# Minibinder design against pyridoxamine 5'-phosphate oxidase

This site on a Piscirickettsiaceae pyridoxamine 5'-phosphate oxidase posed a problem of mixed chemistry. A strand offered backbone hydrogen bonds, while the surface around it interspersed leucine and methionine with polar and charged side chains. A 64-residue minibinder had to accommodate both.

Target sequence: MPNRDYHAHRQSYEMGALTDEFLKHNPLILFQSWMDDAFEKQVDEPTAMTLSTVDNNLQPHSRIVLLKAFNEQGFIFYTHYASDKGKQIESSPRAALNFFWPQLERQVRVEGMIEKMSAQASDTYFQSRPLDSQLSAYISQQSQEITSRSELEQRMAQAKIDYQNKPVPRPEHWGGYCLTANYIEFWQGRPNRLHDRLSFKKDPANTQTLAGMQTWLSARLCP

Starting binder: MIDLRKLSRDELYEVFGKNARELLGDDDYVVTDIKHDPKNHKFYAYVKNTKTGKSYVATQFYKK

The two are predicted to dock like this:
């Protein structure tokens, strides 16, 4: 019987510090710099993130999706709305994202609320994708049951002909979600397991307090 | 919309103190210092829980 013990598997954590100076930074700018580092240092799939959703029975579900963009409104990904994750988001919009960059000894946790993006925003992104990606999404919506791989290949070939001179329509059940963050946590591996953890919170009801401006409340957390 | 740059010192302390209580849900906080960083278009405040000693930073950004 196979039996493996992983408790002796260790890596040294020698990457840069999250100093207390970062507590007064905009966490979205800090996230941008960490993503830029991940690309620069050639981390595999730096935009891959675990999306955690909760269904109406309070059961958590998780899977990998790709971050496509982020800005002051939130973290953006695209998927099939009729998928299990889409149904879960529609029933309960609370979600979490987790980025793990093992080569940098870094993790980012994001929590917040997900909303569908507008049809116009989803159309714009869909039409910016490579043609083969557009066509693949299009034929998948039109064929809910398919008898063979060769039928799939035939439909792809026919769609290339049909849409060589006109835009591919976005499938109605394919589009964007935006997670608006109210909590972001940065984790940096450090020697002797005294890892740096900085948290950033903002008001989940949105944004404005007495001053009419967005406030991030940040703190260092115990390792 | 309130421009933090036009507030008095006492008004700034009140704003940041209120923000900390709203976000943390506890009235044991004190604002110990407030700094203006005009180069980076922000104010930041050091906030401390007086019972536990835990420290926080509250940062508000503004547009120039």
């Amino acid at each position: 019987m196979p039996n493996r013990d992983y408790h002796a598997h260790r890596q040294s954590y020698e990457m840069g510090a999250l100093t207390d100076e970062f507590l007064k930074h905009n966490p979205l700018i800090l996230f941008q710099s960490w993503m830029d580092d991940a690309f620069e240092k050639q981390v595999d799939e730096p935009t891959a993130m675990t999306l955690s959703t909760v269904d109406n029975n309070l059961q958590p579900h998780s899977r990998i999706v790709l971050l496509k963009a982020f800005n002051e409104q939130g973290f953006i990904f695209y998927t099939h709305y009729a998928s299990d994750k889409g149904k879960q988001i529609e029933s309960s919009p609370r979600a979490a994202l987790n980025f793990f960059w093992p080569q940098l000894e870094r993790q980012v946790r994001v929590e917040g609320m997900i909303e569908k993006m507008s049809a116009q925003a989803s159309d714009t992104y869909f039409q910016s994708r490579p043609l083969d990606s557009q066509l693949s999404a299009y034929i998948s919506q039109q064929s809910q049951e398919i008898t063979s791989r060769s039928e799939l290949e035939q439909r792809m070939a026919q769609a290339k002909i049909d849409y060589q001179n006109k835009p591919v329509p976005r499938p109605e059940h394919w589009g964007g979600y935006c997670l608006t963050a109210n909590y972001i946590e940065f984790w940096q591996g450090r020697p002797n397991r005294l890892h740096d953890r900085l948290s950033f919170k903002k008001d989940p009801a949105n944004t404005q307090t007495l001053a009419g401006m967005q406030t991030w409340l940040s703190a260092r957390l115990c390792p | 919309m309130i421009d933090l740059r036009k507030l008095s010192r006492d008004e700034l302390y009140e704003v940041f103190g209120k923000n900390a209580r709203e976000l943390l849900g506890d009235d044991d906080y004190v604002v110990t210092d407030i700094k203006h960083d005009p180069k980076n278009h922000k104010f930041y405040a050091y906030v401390k829980n007086t019972k536990t000693g835990k420290s926080y930073v509250a940062t508000q950004f503004y547009k120039k």

All structures and binding outcomes here were computed, with no affinity measurements behind them. In the starting model, the binder's third strand paired with target W216 and S218, and its first helix lay against target T209, L210 and L217. Each variant was made from the best design so far.

1. V15F, S55M and V57S changed two residues that grazed target A211 and A219, respectively, and a valine that rested on target L23 and K24. In this variant, predicted recognition of the target was far poorer than in the starting design. No reliable pose emerged, so contacts could not apportion the loss among the edits.

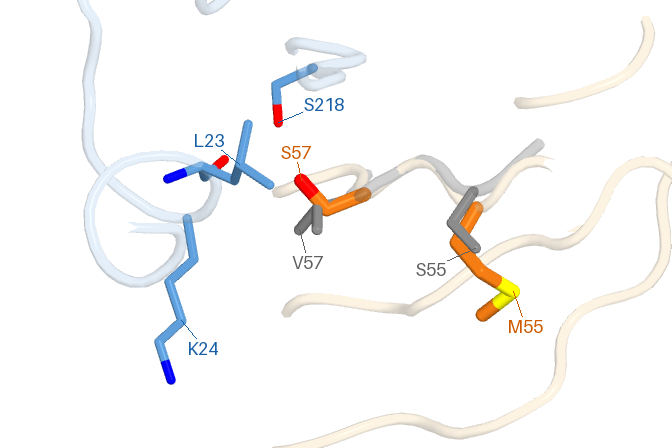
V57S and S55M are overlaid on the earlier pose near target L23, K24 and S218, with old side chains gray, new ones orange and target residues blue. The close-ups each come from a single predicted structure, whose polar contacts are dashed; the text counts only contacts that most of the models share.

2. L23F, K42A and F61R replaced a leucine touching target K202, D203 and L217, a lysine hydrogen-bonded to the target K24 backbone, and a ring against target N26. With these edits, predicted binding weakened. The binder could not be placed with confidence, and any of the three might have been responsible.

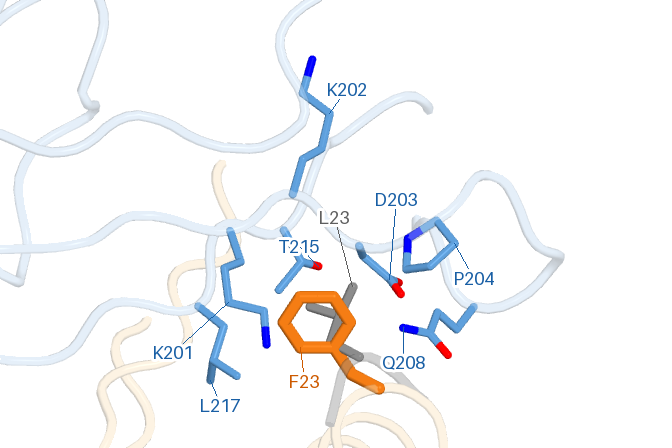
Binder edit L23F is shown with target K202, D203 and L217.

3. M1R, L24Y and F61T came next. Binder M1 had brushed target G212, while L24 had met target L217 and F61 target N26. The prediction was greatly reduced binding. There was no dependable pose, though disruption of the packing at positions 24 and 61 was a plausible cause.

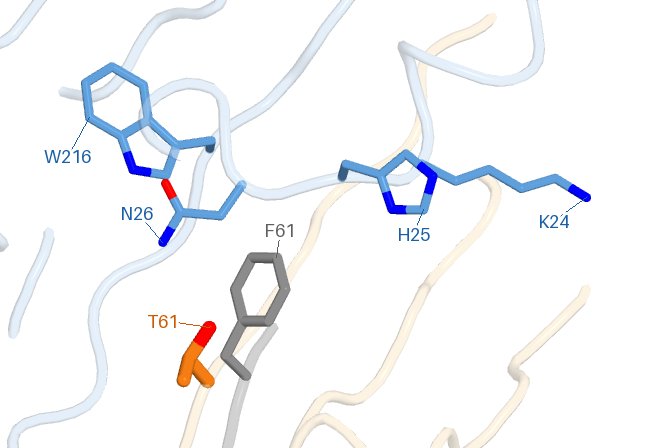
F61T is shown with target K24, H25, N26 and W216.

4. V57S was evaluated alone, at the valine that touched target L23 and K24 and bonded through its backbone to target S218. The result was a far looser predicted binder than the starting design. It had no settled pose. Serine could offer the same backbone bonds, so the loss probably reflected valine's nonpolar contact or its preference for strands. This edit alone could have accounted for the first variant's outcome.

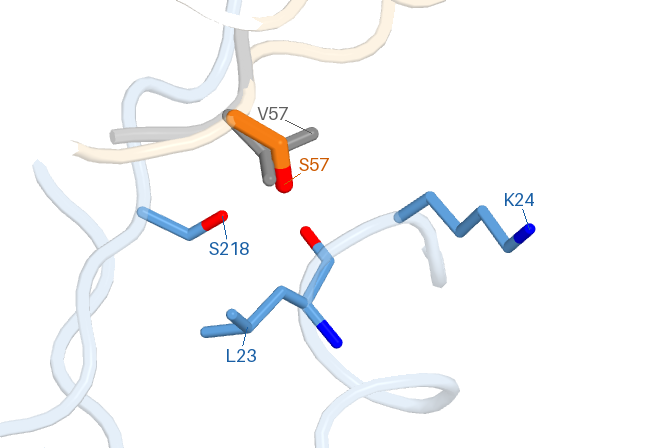
V57S is overlaid on the earlier pose beside target L23, K24 and S218.

5. Q60Y replaced a third-strand glutamine that touched target M213 and hydrogen-bonded to target T215. In this variant, predicted recognition improved, making it the best design so far. The tyrosine lay against target L210, M213 and T215, and binder V15 and F16 also gained contact with L210. A larger nonpolar cluster apparently outweighed the loss of hydrogen bonds from binder positions 19 and 60 to T215.

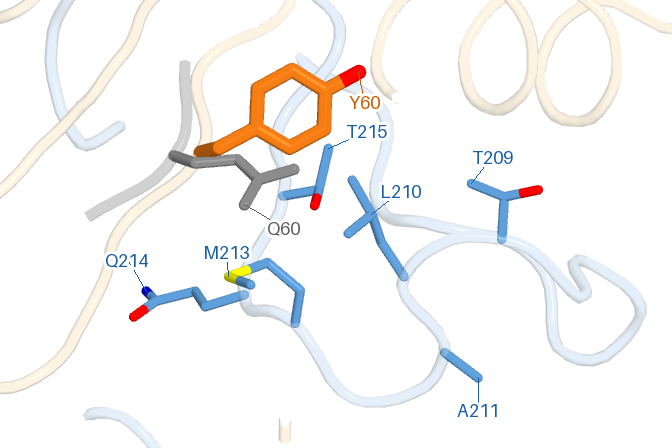
Q60Y is shown with target L210, M213 and T215.

6. N19D, A20L and F61K were combined. Binder N19 had bonded to the target T209 backbone, A20 had no lasting contact, and F61 had touched target N26 and W216 while pairing with target Q214. With these edits, modelled binding weakened. D19 lost the hydrogen bond, L20 only grazed target L217, and K61 gave up the ring's contacts and the backbone pairing. Fraying of the paired strands was a likely contributor, although no edit was isolated.

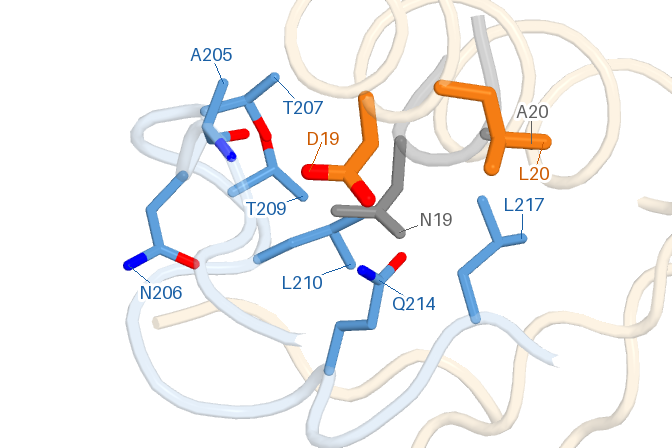
N19D and A20L are shown with target T209, L210 and L217.

7. N19H changed the same asparagine, which also rested against target T209 and L210. The prediction was essentially unchanged binding, and the edit was set aside. Histidine touched target L210 and T215 without the bond to T209, suggesting an even trade of hydrogen bonding for packing.

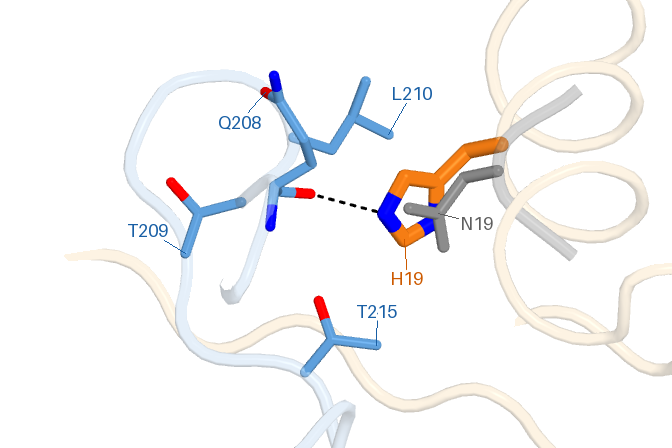
N19H is shown with target Q208, T209, L210 and T215.

8. Y56H was evaluated at a tyrosine lying on target L217 and A219. The resulting binder was predicted to be about as tight as the best design so far, and tyrosine stayed. Histidine kept both contacts, so a smaller ring seemed sufficient.

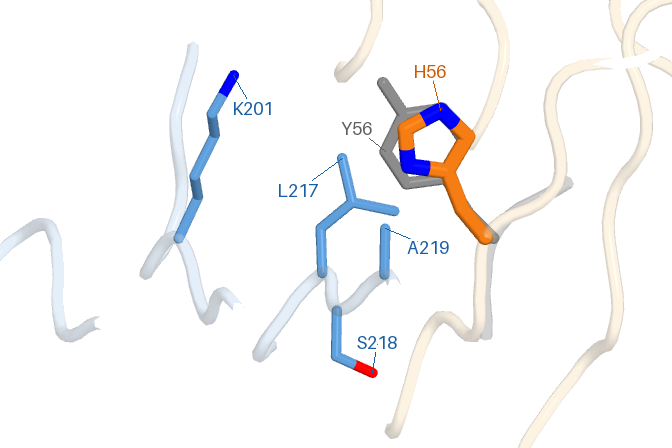
Y56H is shown with target K201, L217, S218 and A219.

9. N19H, A20I and L23I altered the binder's first helix, where N19 had bonded to target T209, A20 had no stable partner, and L23 had touched target D203, P204 and T207. In this variant, computed recognition improved, and all three edits were carried forward. H19 bonded to the target Q208 backbone, I23 met target L217, and I20 made no steady contact. Binder Y56 also gained a hydrogen bond to target K201. Since N19H alone had been neutral, the gain probably required one or both isoleucines, perhaps through the nonpolar match between I23 and target L217.

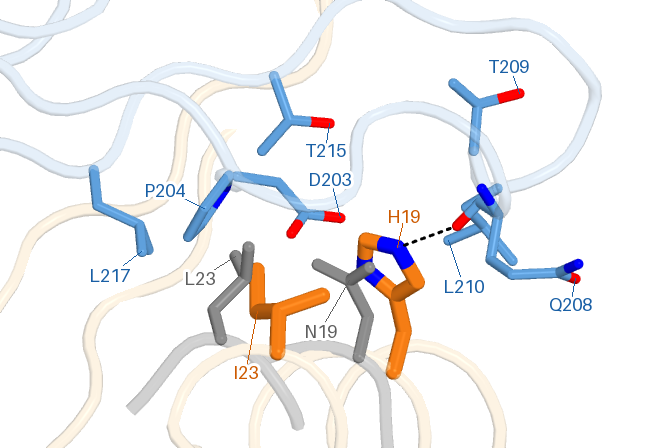
Binder edits N19H and L23I are shown with target D203, Q208, L210 and L217.

10. M1F, I23Y and V57D replaced residues touching target A211, L217 and L23, respectively. With these edits, predicted binding weakened. F1 lost steady contact, whereas Y23 kept target L217 and bonded to the target D203 backbone. D57 retained the strand pairing but set a charge against target L23. That mismatch was a plausible cost, consistent with V57S, but could not be separated from the other edits.

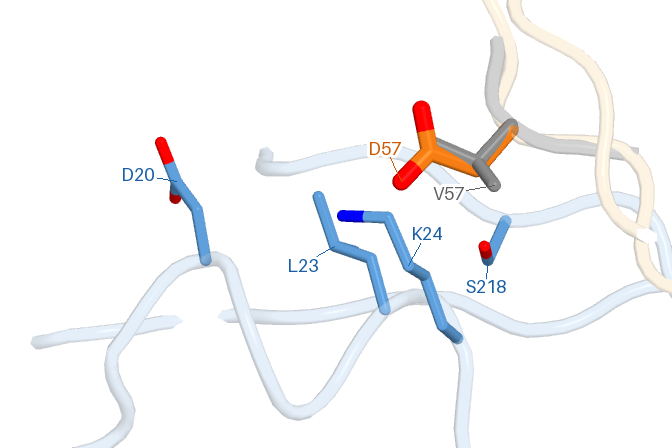
V57D is shown with target D20, L23, K24 and S218.

11. A58L, Y60W and Y62F all fell on the third strand. Binder A58 had skimmed target W216 and L217, Y60 had covered target L210, M213 and T215, and Y62 had touched M213. The prediction was sharply reduced binding. W60 and F62 kept their partners and L58 met target L217, but binder L4, V15 and F16 all lost target L210. Added bulk at position 58 or 60 may have pushed them away.

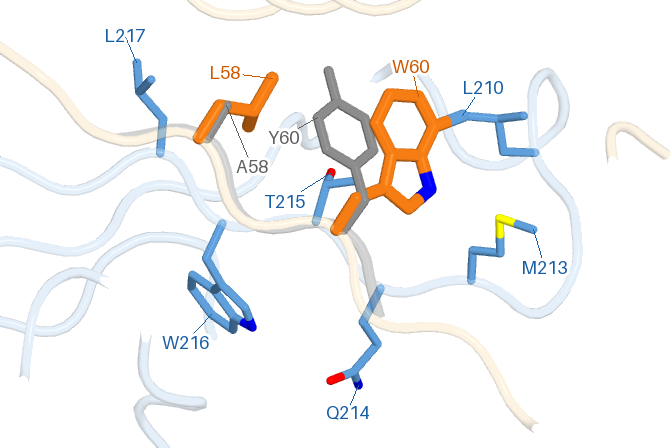
Y60W and A58L are shown with target L210, M213, T215, W216 and L217.

12. L12K and E22L were evaluated at two helix positions without steady target contacts. The result was a tighter predicted binder, which became the best design so far. K12 stayed off the interface, L22 settled against target Q208, and binder F16 gained target M213. The extra packing may have helped, although an indirect contribution from K12 could not be excluded.

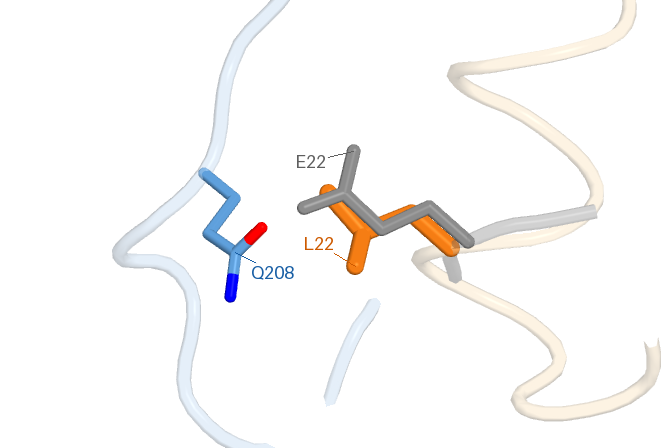
E22L is shown with target Q208.

13. F16L replaced the helix phenylalanine that spanned target L210 and M213. In this variant, predicted recognition was far poorer than in the best design so far. Leucine scarcely reached L210, binder L4 lost target L210 and A211, and binder H19 switched its hydrogen bond from target Q208 to D203. The ring's size was probably needed to hold the nonpolar cluster together.

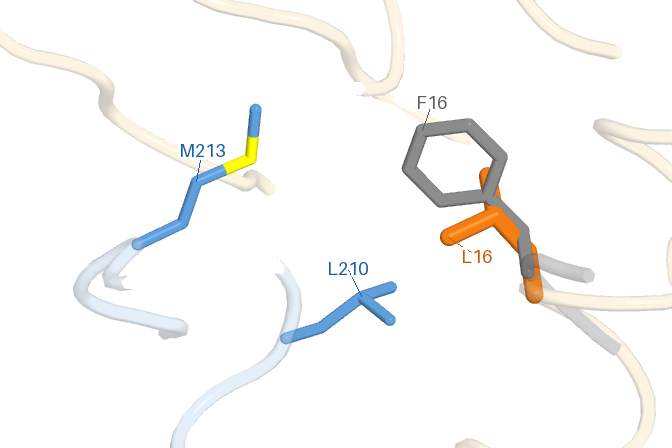
F16L is shown with target L210 and M213.

14. L24A and F61I trimmed the leucine on target L217 and removed the ring on target N26 and W216. With these edits, computed binding weakened greatly. No trustworthy pose remained. Lost packing at either position was a reasonable explanation, as in the third variant, which had changed the same pair.

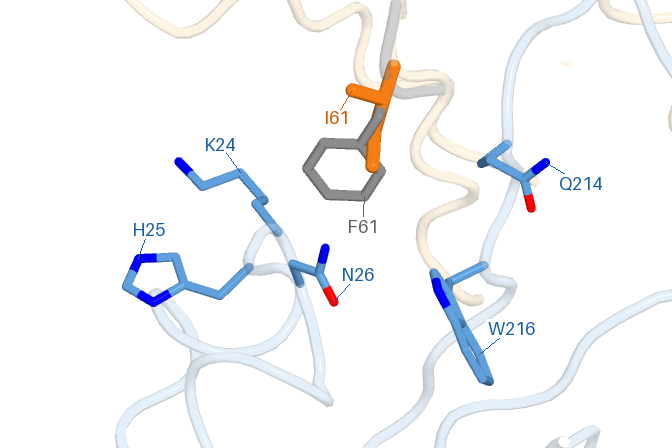
F61I is overlaid on the earlier pose near target N26, Q214 and W216.

15. Y60F removed only the hydroxyl from the tyrosine against target L210, M213 and T215. The prediction was much weaker binding. Phenylalanine kept M213 and T215 but lost L210, while binder F16 lost M213 and H19 lost its bond to target Q208. No hydrogen bond to the target had been seen for the hydroxyl, so it may have supplied reach or positioned the ring. The contacts did not fully explain so large a loss.

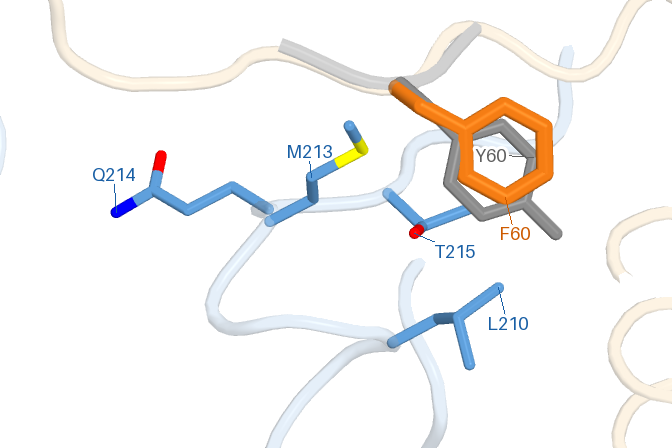
Y60F is shown with target L210, M213, Q214 and T215.

16. L4F was evaluated at a loop leucine touching target L210, A211 and M213. The resulting binder was expected to be about as tight as the best design so far, and leucine was retained. Phenylalanine kept all three contacts, suggesting that the loop had room for a larger nonpolar group but gained nothing from it.

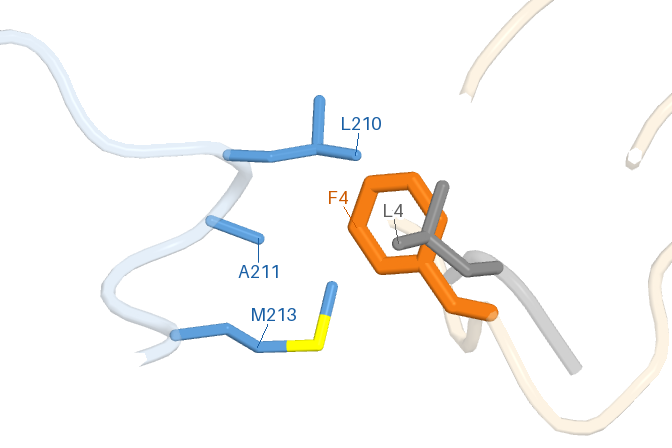
L4F is shown with target L210, A211 and M213.

17. K42D and A58Y replaced the lysine bonded to the target K24 backbone and the alanine grazing target W216 and L217. In this variant, predicted recognition was far poorer. No reliable pose was found. Aspartate could not donate lysine's hydrogen bond, and tyrosine may have crowded the paired strands, but neither effect was tested alone.

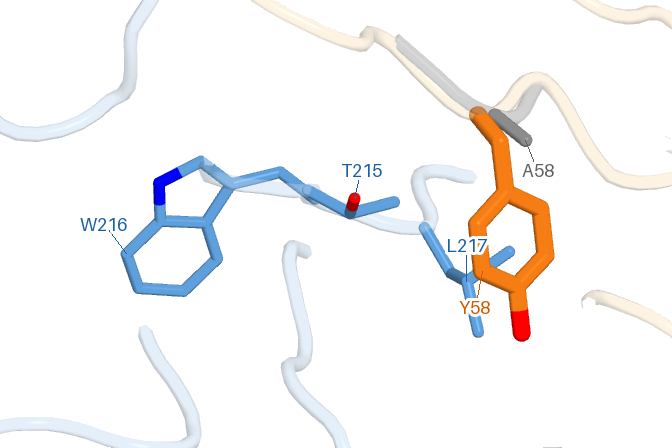
A58Y is overlaid on the earlier pose beside target T215, W216 and L217.

The best design overall was variant 12, carrying L12K, N19H, A20I, E22L, L23I and Q60Y. It was predicted to bind far better than the starting design, and its interface was modelled with confidence.

Final binder: MIDLRKLSRDEKYEVFGKHIRLILGDDDYVVTDIKHDPKNHKFYAYVKNTKTGKSYVATYFYKK

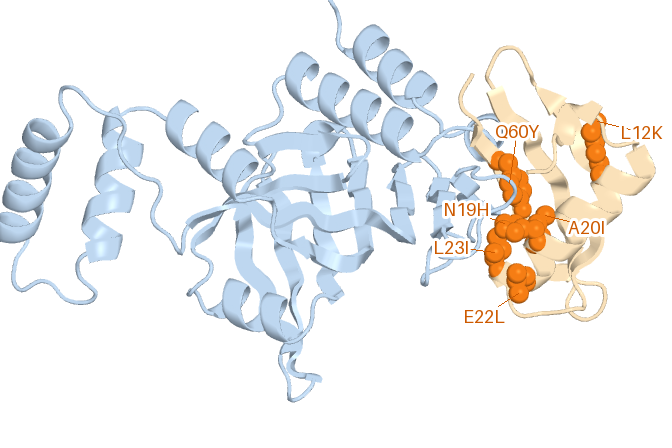
The final complex is shown with the target pale blue, the binder pale orange and side chains that differ from the start as orange spheres.

The predictions favored a binder strand whose positions 57, 59 and 61 paired with the backbone of target S218, W216 and Q214, beside a nonpolar cluster around target L210 and M213. Single edits gave the clearest support for valine at binder position 57, tyrosine at 60 and phenylalanine at 16. Binder V15, F43 and Y62 filled out that cluster, along with either leucine or phenylalanine at 4. Tyrosine or histidine served at 56, over target L217 and A219.

Combined edits gave less certain support for aliphatic side chains at binder 23 and 24 against target L217, phenylalanine at 61, a small residue at 58, leucine at 22, and hydrogen-bond donors at 19 and 42 facing target backbone. The predictions argued against a polar or charged residue at 57, a smaller side chain at 16 and removal of the hydroxyl at 60. More tentatively, they disfavored losing the ring at 61 and adding bulk beyond alanine at 58 or tyrosine at 60.